Scientist: The starting design is a nanobody against PqqD, the pyrroloquinoline quinone biosynthesis peptide chaperone from Chthoniobacterales.

Target: MPNTEINPQSRPALAPKVRLQTDQVTGKTVLLYPEGLLQLNSTAQAVVSRCDGKISVDDILCSLGEEYEVGVETLRSDVSEIFSELHQRRLLVFNL

Nanobody: QVQLQESGGGLVQAGGSLRLSCAASGSISILDEAGWYRQAPGKQRELVAHSTKGGITTYADSVKGRFTISRDNAKNTVYLQMNSLKPEDTAVYYCNAEKYRSPYVTDVYWGQGTQVTVSS

Predicted complex (target, then binder):
């Protein structure tokens, strides 16, 4: 399996033509892109909603730790997996 | 790439029956969740029937006892048997399917819809 390391100083953002939206029928958060629709669970939603191209991966981890009152290391594995999944699908870009 | 194709819609008199089919094509072999939604003119799309991979079914109150969802996992096809049809069942019917990919994300698929018209 490819293992793409993501620079903690990079600033993730939605890739071109990808939009974050609430599905009005289900109430669930989705990523819309030209070839499909990907539904996000609450953890992935929290991560992606912070992907504004302005704050780094490390900043996102700290923000999540503060909001959910958990340690950053508890979240790191889940967040890394979410970033890797979305990066492999080309739904997020990671700019320095 | 996965596509859902509905078939079986049409015009039917009140009290009649129709059977809708939804076939999944492409690389997806087994759907985790599947269902039927409908949308009448000027209304929001609403759930009609839903089936889990394990066979648990859920129906809207307005169709309970008249509609039956079923799955043929070998053919990757979902069916909606609609009996005792009423004019208020008139709508575009959409097939919906989900494939779980990880604990965090699920691929969601929608068909383009098939018209059902029930005349009085």
């Amino acid at each position: 399996m490819p293992n793409t390391e993501i620079n903690p100083q990079s600033r993730p953002a939605l890739a071109p033509k990808v939009r974050l939206q609430t599905d009005q029928v289900t109430g669930k958060t989705v990523l819309l892109y030209p070839e499909g629709l990907l539904q996000l669970n609450s953890t992935a939603q929290a991560v992606v909603s912070r992907c504004d191209g302005k704050i780094s991966v490390d900043d996102i981890l700290c923000s999540l730790g503060e909001e959910y009152e958990v340690g950053v290391e508890t979240l790191r594995s889940d967040v890394s997996e979410i970033f890797s999944e979305l990066h492999q699908r080309r739904l997020l870009v990671f700019n320095l | 790439q996965v596509q859902l194709q509905e078939s079986g819609g049409g015009l039917v008199q009140a009290g009649g029956s129709l059977r809708l089919s939804c076939a999944a094509s492409g690389s997806i072999s087994i759907l985790d969740e599947a269902g039927w939604y409908r949308q009448a003119p000027g209304k929001q799309r609403e759930l009609v029937a839903h089936s889990t991979k394990g066979g648990i079914t859920t129906y809207a109150d307005s169709v309970k006892g008249r509609f039956t969802i079923s799955r043929d996992n070998a053919k990757n096809t979902v069916y909606l048997q609609m009996n005792s049809l009423k004019p208020e069942d008139t709508a575009v019917y959409y097939c919906n399917a989900e494939k779980y990919r990880s604990p965090y994300v699920t691929d969601v698929y929608w068909g383009q819809g098939t018209q059902v018209t029930v005349s009085s």

How does it sit?

Colleague: Every structure and outcome here is a computed prediction, untested by experiment. Numbering runs sequentially along each chain, without an antibody scheme. The binder's CDR3 lies along a target strand, with Val108, Thr106 and Tyr104 making backbone hydrogen bonds to the target's Leu37, Gln39 and the adjoining loop residue Asn41. The side chains of Tyr104, Val105 and Asp107 reach a target helix, while framework residues Tyr37 and Arg45 rest against the target's Val25.

Scientist: Would arginine in place of the binder's Tyr104 mature affinity?

Colleague: No, predicted affinity erodes sharply. The tyrosine nestles against the target's Asn41, Asp78, Glu81 and Ile82 and hydrogen-bonds to Asp78. Arginine might seem suited to those acids, but the mutant has no reliable pose, perhaps because a flexible chain cannot replace the ring's packing.

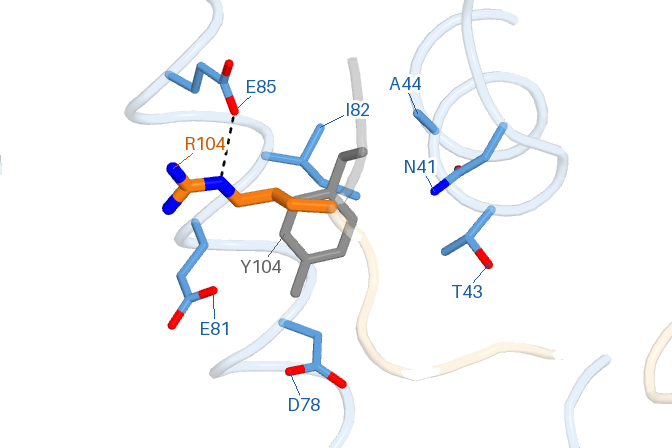
Arginine in place of Tyr104 near the target's Asn41, Asp78, Glu81 and Ile82, with the old side chain gray, the new one orange and target residues blue. Each close-up shows one of several predicted models, with close polar atoms joined by dashes; the discussion ignores those that don't recur across predictions.

Scientist: Does phenylalanine in place of the binder's Pro103 weaken or strengthen the grip?

Colleague: It weakens the predicted grip. The proline's backbone hydrogen-bonds to the target's Asn41, whereas the mutant cannot be placed with confidence. Proline's rigidity may help hold the loop in shape.

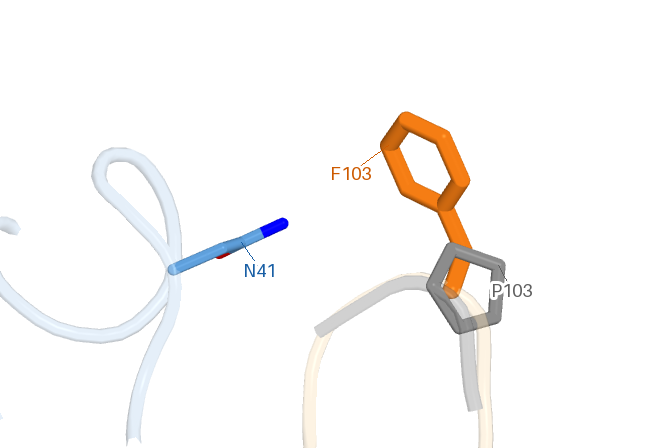
Phenylalanine in place of Pro103, beside the target's Asn41.

Scientist: With asparagine in place of Tyr104, does the binder hold on as well as before?

Colleague: No, it is predicted to hold on far less well, and no dependable pose emerges. Asparagine can hydrogen-bond, but is probably too short and polar to cover the target's Ile82 and its neighbors as the ring does.

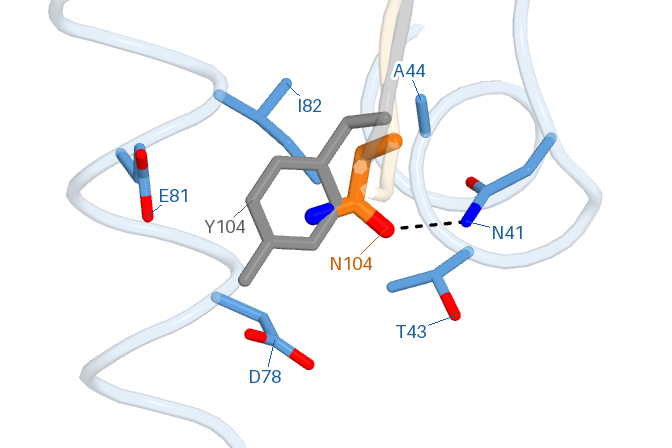
Asparagine in place of Tyr104, near the target's Asn41, Asp78, Glu81 and Ile82.

Scientist: Which way does affinity move with that same asparagine plus isoleucine in place of the binder's Val105?

Colleague: Downward in the prediction, though less steeply than with asparagine alone. Valine touches the target's Leu38 and Glu85, and the larger isoleucine might partly offset the missing ring. The pose is again uncertain, so that is only a guess.

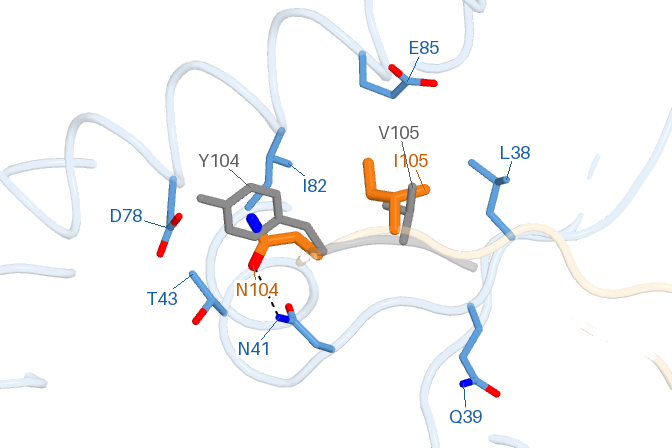
Asparagine in place of Tyr104 and isoleucine in place of Val105, near the target's Leu38, Asn41, Ile82 and Glu85.

Scientist: Would threonine in place of the binder's Ile56 tighten or loosen the grip?

Colleague: Tighten it, by the prediction, and this mutant becomes the running best. Neither side chain at this CDR2 position keeps in contact with the target, so the contacts don't explain the gain.

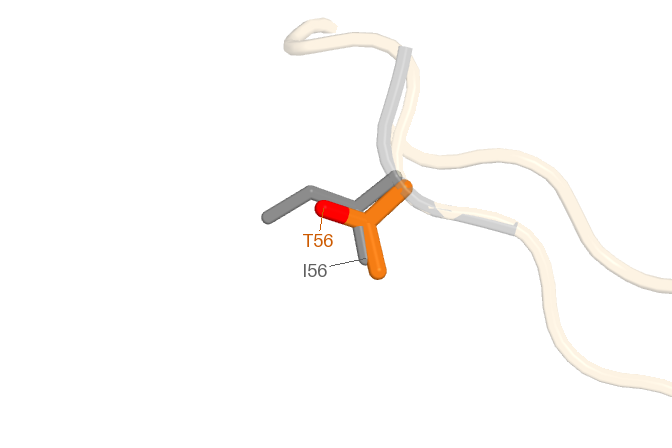
Threonine in place of Ile56, with no target residue close enough to draw.

Scientist: Keeping Thr56, would isoleucine in place of Val105 and asparagine in place of Asp107 mature affinity?

Colleague: No, computed affinity falls far below the running best, with no trustworthy pose. The binder's Asp107 forms a salt bridge with the target's Arg89, which neutral asparagine cannot do. That is a plausible cause, but the swaps come together, so neither can be singled out.

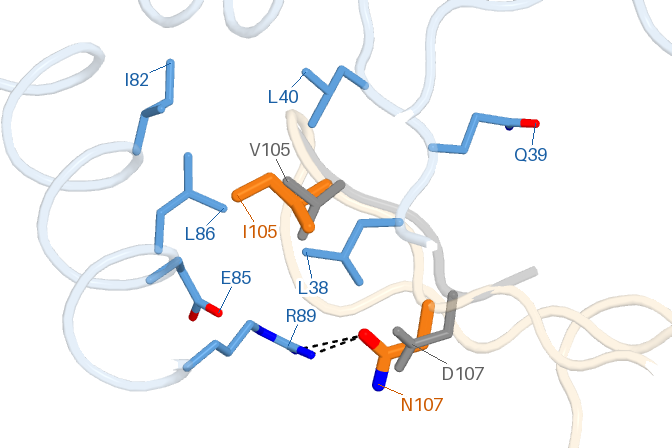
Isoleucine in place of Val105 and asparagine in place of Asp107, near the target's Leu38, Glu85 and Arg89.

Scientist: Does phenylalanine in place of Val105 weaken or strengthen the grip?

Colleague: It strengthens the modelled grip and joins Thr56 in the running best. Valine reaches only the target's Leu38 and Glu85. Phenylalanine keeps those and adds Leu40, Ala44, Ile82 and Leu86. It seems to fill a largely hydrophobic pocket between the strand and helices that valine leaves partly empty.

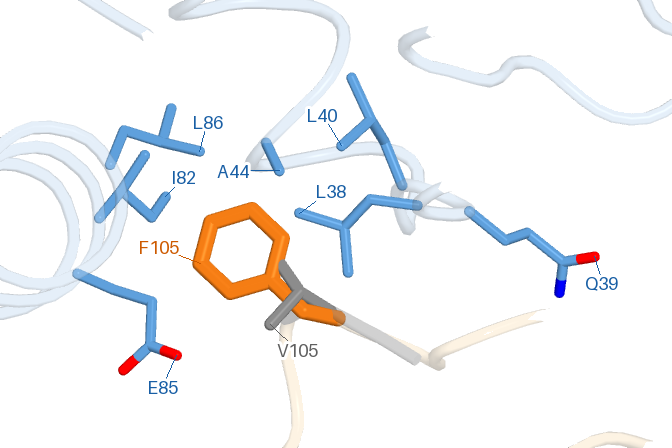
Phenylalanine in place of Val105, among the target's Leu38, Leu40, Ala44, Ile82, Glu85 and Leu86.

Scientist: With histidine in place of the new Phe105 and asparagine in place of Asp107, does the binder hold on as well?

Colleague: No, its predicted hold is much poorer, and its placement is unclear. Histidine offers a smaller, more polar ring to the target's leucines, while asparagine removes the charge that pairs with its Arg89. Either or both could be responsible.

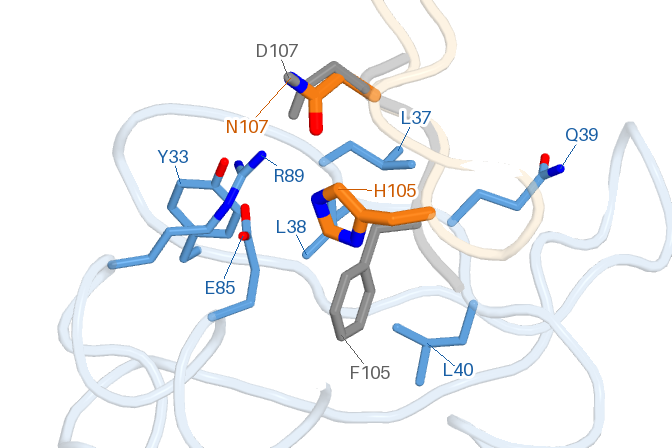
Histidine in place of Phe105 and asparagine in place of Asp107, laid onto the earlier pose near the target's Leu38, Leu40, Glu85 and Arg89.

Scientist: Which way does affinity move with arginine in place of Tyr104, now that Phe105 is next door?

Colleague: Downward again in the prediction, though less severely. In the running best, tyrosine also touches the target's Thr43 and hydrogen-bonds to Glu81 as well as Asp78. Arginine now has a defined pose, keeping its contacts with Asn41 and Ile82 and forming salt bridges with both acids. It loses the packing on Thr43, Asp78 and Glu81, however, and the charge pairs apparently don't compensate.

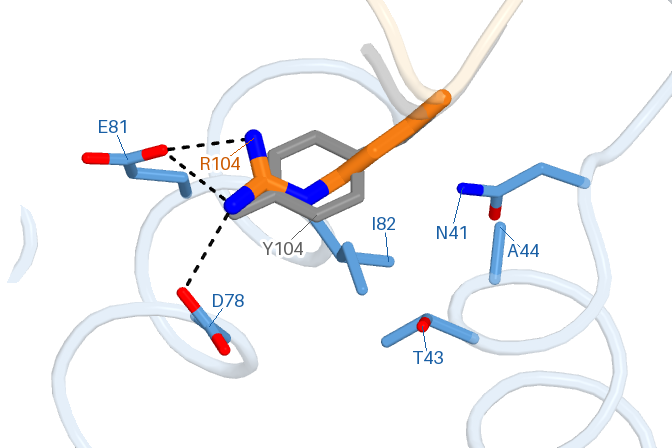
Arginine in place of Tyr104, near the target's Asn41, Thr43, Asp78, Glu81 and Ile82.

Scientist: Would arginine in place of Phe105 tighten or loosen the grip?

Colleague: Loosen it greatly, in the prediction, leaving no credible pose. Although the target's Glu85 is nearby, phenylalanine's other partners are nonpolar, and burying a charge among them is probably costly.

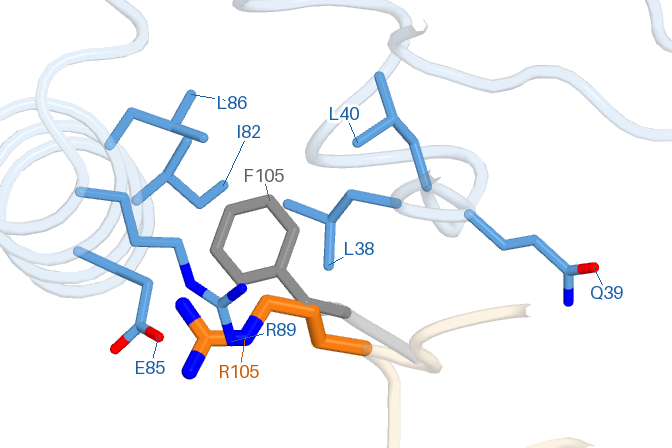
Arginine in place of Phe105, laid onto the earlier pose near the target's Leu38, Leu40, Ile82, Glu85 and Leu86.

Scientist: Would aspartate in place of the binder's Arg101, with histidine in place of its Thr106, mature affinity?

Colleague: No, predicted affinity erodes badly. Arg101 sits near the target's like-charged Arg89, and aspartate removes that repulsion but finds no lasting partner. Histidine keeps the backbone bond to the target's Gln39 and adds packing and another hydrogen bond there. The binder's Ser102 also gains a hydrogen bond to the target's Glu85, and Asp107 now touches the target's Leu38. These apparent gains don't account for the loss, and neither swap is isolated.

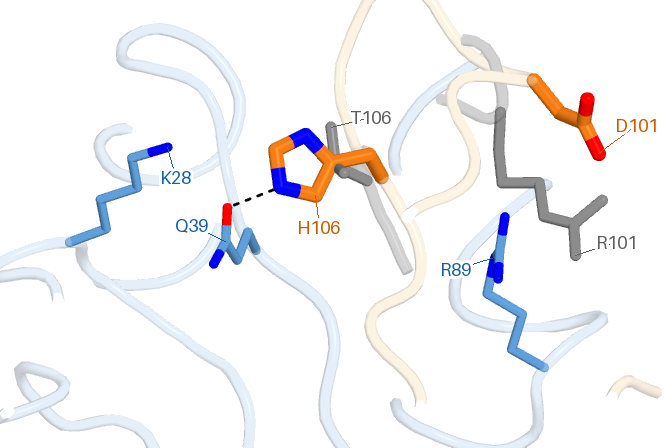
Aspartate in place of Arg101 and histidine in place of Thr106, with the target's Lys28, Gln39 and Arg89.

Scientist: Does methionine in place of the binder's Glu98 weaken or strengthen the grip?

Colleague: Neither, the predicted grip is essentially unchanged, so the running best stands. Both side chains only graze the target's Gln39, which suggests the charge at this CDR3 position contributes little.

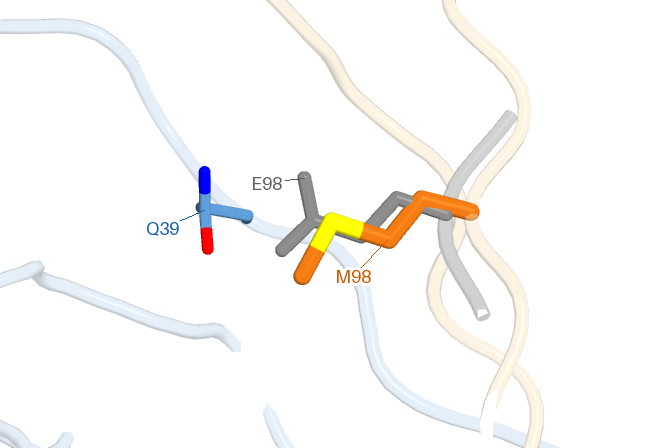
Methionine in place of Glu98, near the target's Gln39.

Scientist: With isoleucine in place of Val108, does the binder still hold on as well?

Colleague: Yes, about as well in the prediction, though the swap isn't carried forward. Both residues suit an extended backbone, and both hydrogen-bond to and lean on the target's Leu37. Isoleucine also reaches Gln39, with no evident benefit.

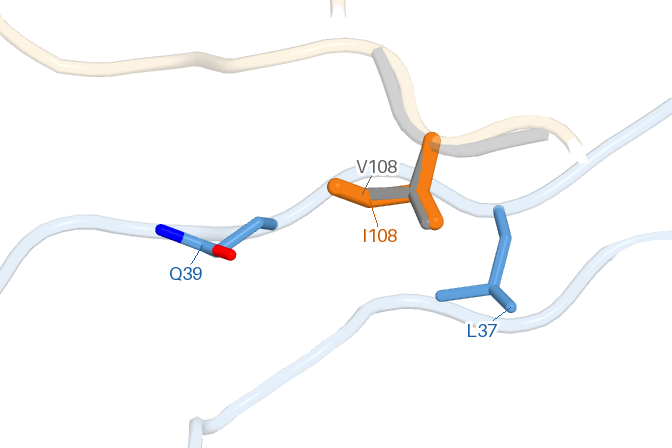
Isoleucine in place of Val108, beside the target's Leu37 and Gln39.

Scientist: Which way does affinity move with tryptophan in place of Phe105?

Colleague: Steeply downward, as computed. Tryptophan touches the same pocket residues, but its neighbors shift. The binder's Tyr104 loses its packing on the target's Asn41, while Asp107 and Val108 gain contact with the target's Leu38 and Gln39, respectively. The larger ring may overfill the pocket and push the loop out of position.

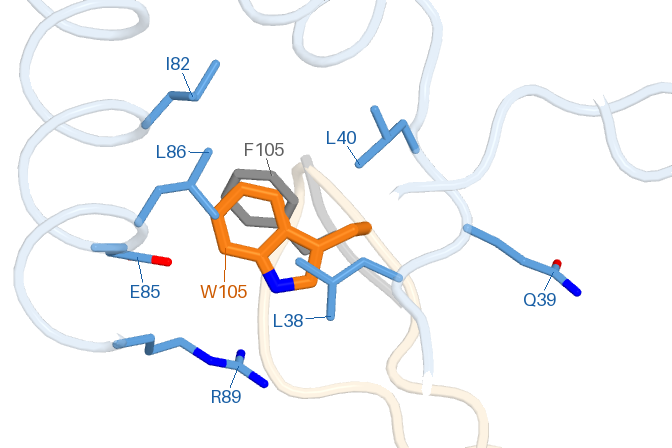
Tryptophan in place of Phe105, among the target's Leu38, Leu40, Ile82, Glu85 and Leu86.

Scientist: Would phenylalanine in place of Tyr104 tighten or loosen the grip?

Colleague: Neither, likely: the prediction is about level, and tyrosine stays. Without the hydroxyl, the hydrogen bonds to the target's Asp78 and Glu81 disappear, but the backbone bond and all the packing remain. Taken with arginine and asparagine, this suggests the ring is what matters here.

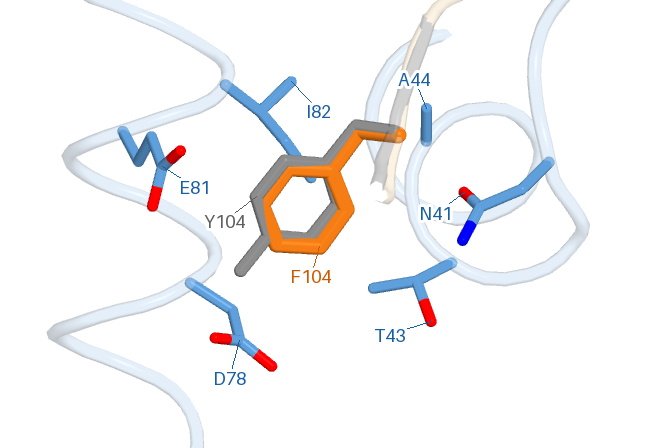
Phenylalanine in place of Tyr104, against the target's Asn41, Thr43, Asp78, Glu81 and Ile82.

Scientist: Would leucine in place of both Ala34 and Glu98 in the binder mature affinity?

Colleague: Yes, predicted affinity matures, and both swaps enter the running best. Position 34, in CDR1, has no persistent target contact before or after, and Leu98 gives up the faint touch on the target's Gln39. The leucines might support CDR3 from within the nanobody, but the contacts offer no explanation, and neither swap can take the credit alone.

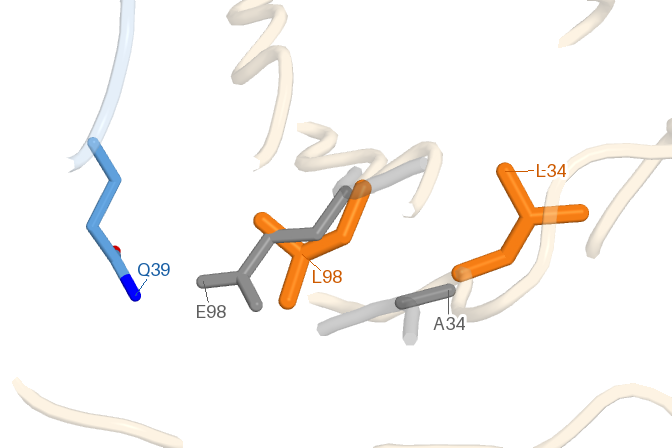
Leucine in place of Ala34 and of Glu98, with the target's Gln39.

Scientist: Does proline in place of Asp107 weaken or strengthen the grip?

Colleague: It weakens the predicted grip greatly. Proline trades the salt bridge to the target's Arg89 for contact with Leu38. The binder's Ser102 gains a hydrogen bond to the target's Glu85, but Tyr104 no longer packs against the target's Asn41. Both the lost charge and proline's constraint on the backbone could contribute.

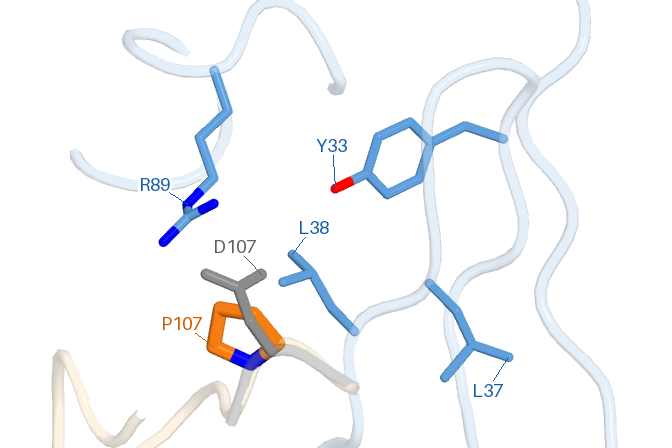
Proline in place of Asp107, near the target's Tyr33, Leu37, Leu38 and Arg89.

Scientist: With histidine in place of Asp107 and serine in place of Val108, does the binder hold on as well?

Colleague: No, it is expected to hold on far less well, with no settled pose. Histidine lacks the negative charge for the target's Arg89, and serine offers little nonpolar surface to its Leu37. Their effects can't be separated.

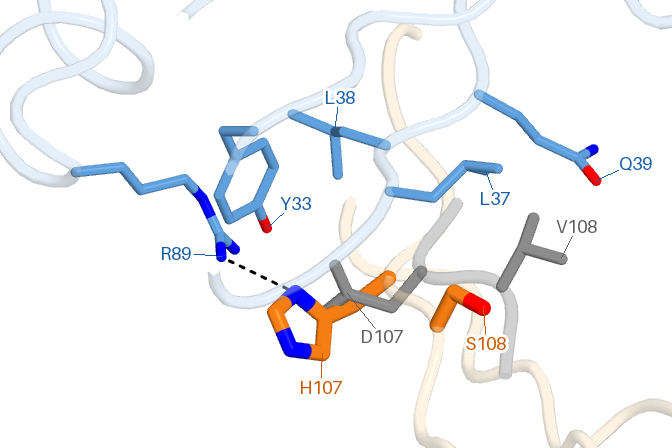
Histidine in place of Asp107 and serine in place of Val108, near the target's Leu37, Leu38 and Arg89.

Scientist: Which design is best overall?

Colleague: The one with Leu34, Thr56, Leu98 and Phe105. It is predicted to bind far better than the start, with a confidently modelled interface.

Final design: QVQLQESGGGLVQAGGSLRLSCAASGSISILDELGWYRQAPGKQRELVAHSTKGGTTTYADSVKGRFTISRDNAKNTVYLQMNSLKPEDTAVYYCNALKYRSPYFTDVYWGQGTQVTVSS

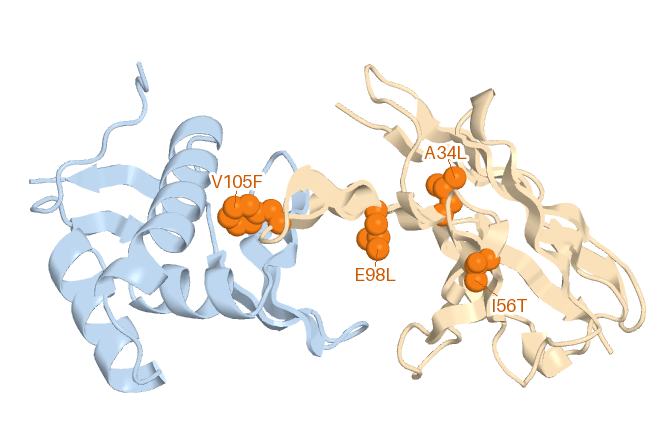
The whole final complex, with the target pale blue, the binder pale orange and the side chains that differ from the start as orange spheres.

Scientist: So what does this target want from a binder?

Colleague: The predictions favor a CDR3 whose backbone pairs with the target's Leu37, Gln39 and Asn41. On the binder, they favor proline at 103, tyrosine or phenylalanine at 104, and phenylalanine at 105 to fill the pocket around the target's Leu38, Leu40, Ile82 and Leu86. Aspartate suits 107, opposite the target's Arg89, and valine or isoleucine suits 108. Thr56 and the Leu34 and Leu98 pair are also favored, for reasons the contacts don't reveal.

They disfavor losing the ring at 104, even for salt bridges, and putting arginine or the bulkier tryptophan at 105. Every mutant lacking Asp107 also fares much worse, though only proline changes that position alone. Added contacts are no guarantee of better predicted binding: the ones that pay here come from a nonpolar ring that fits its pocket.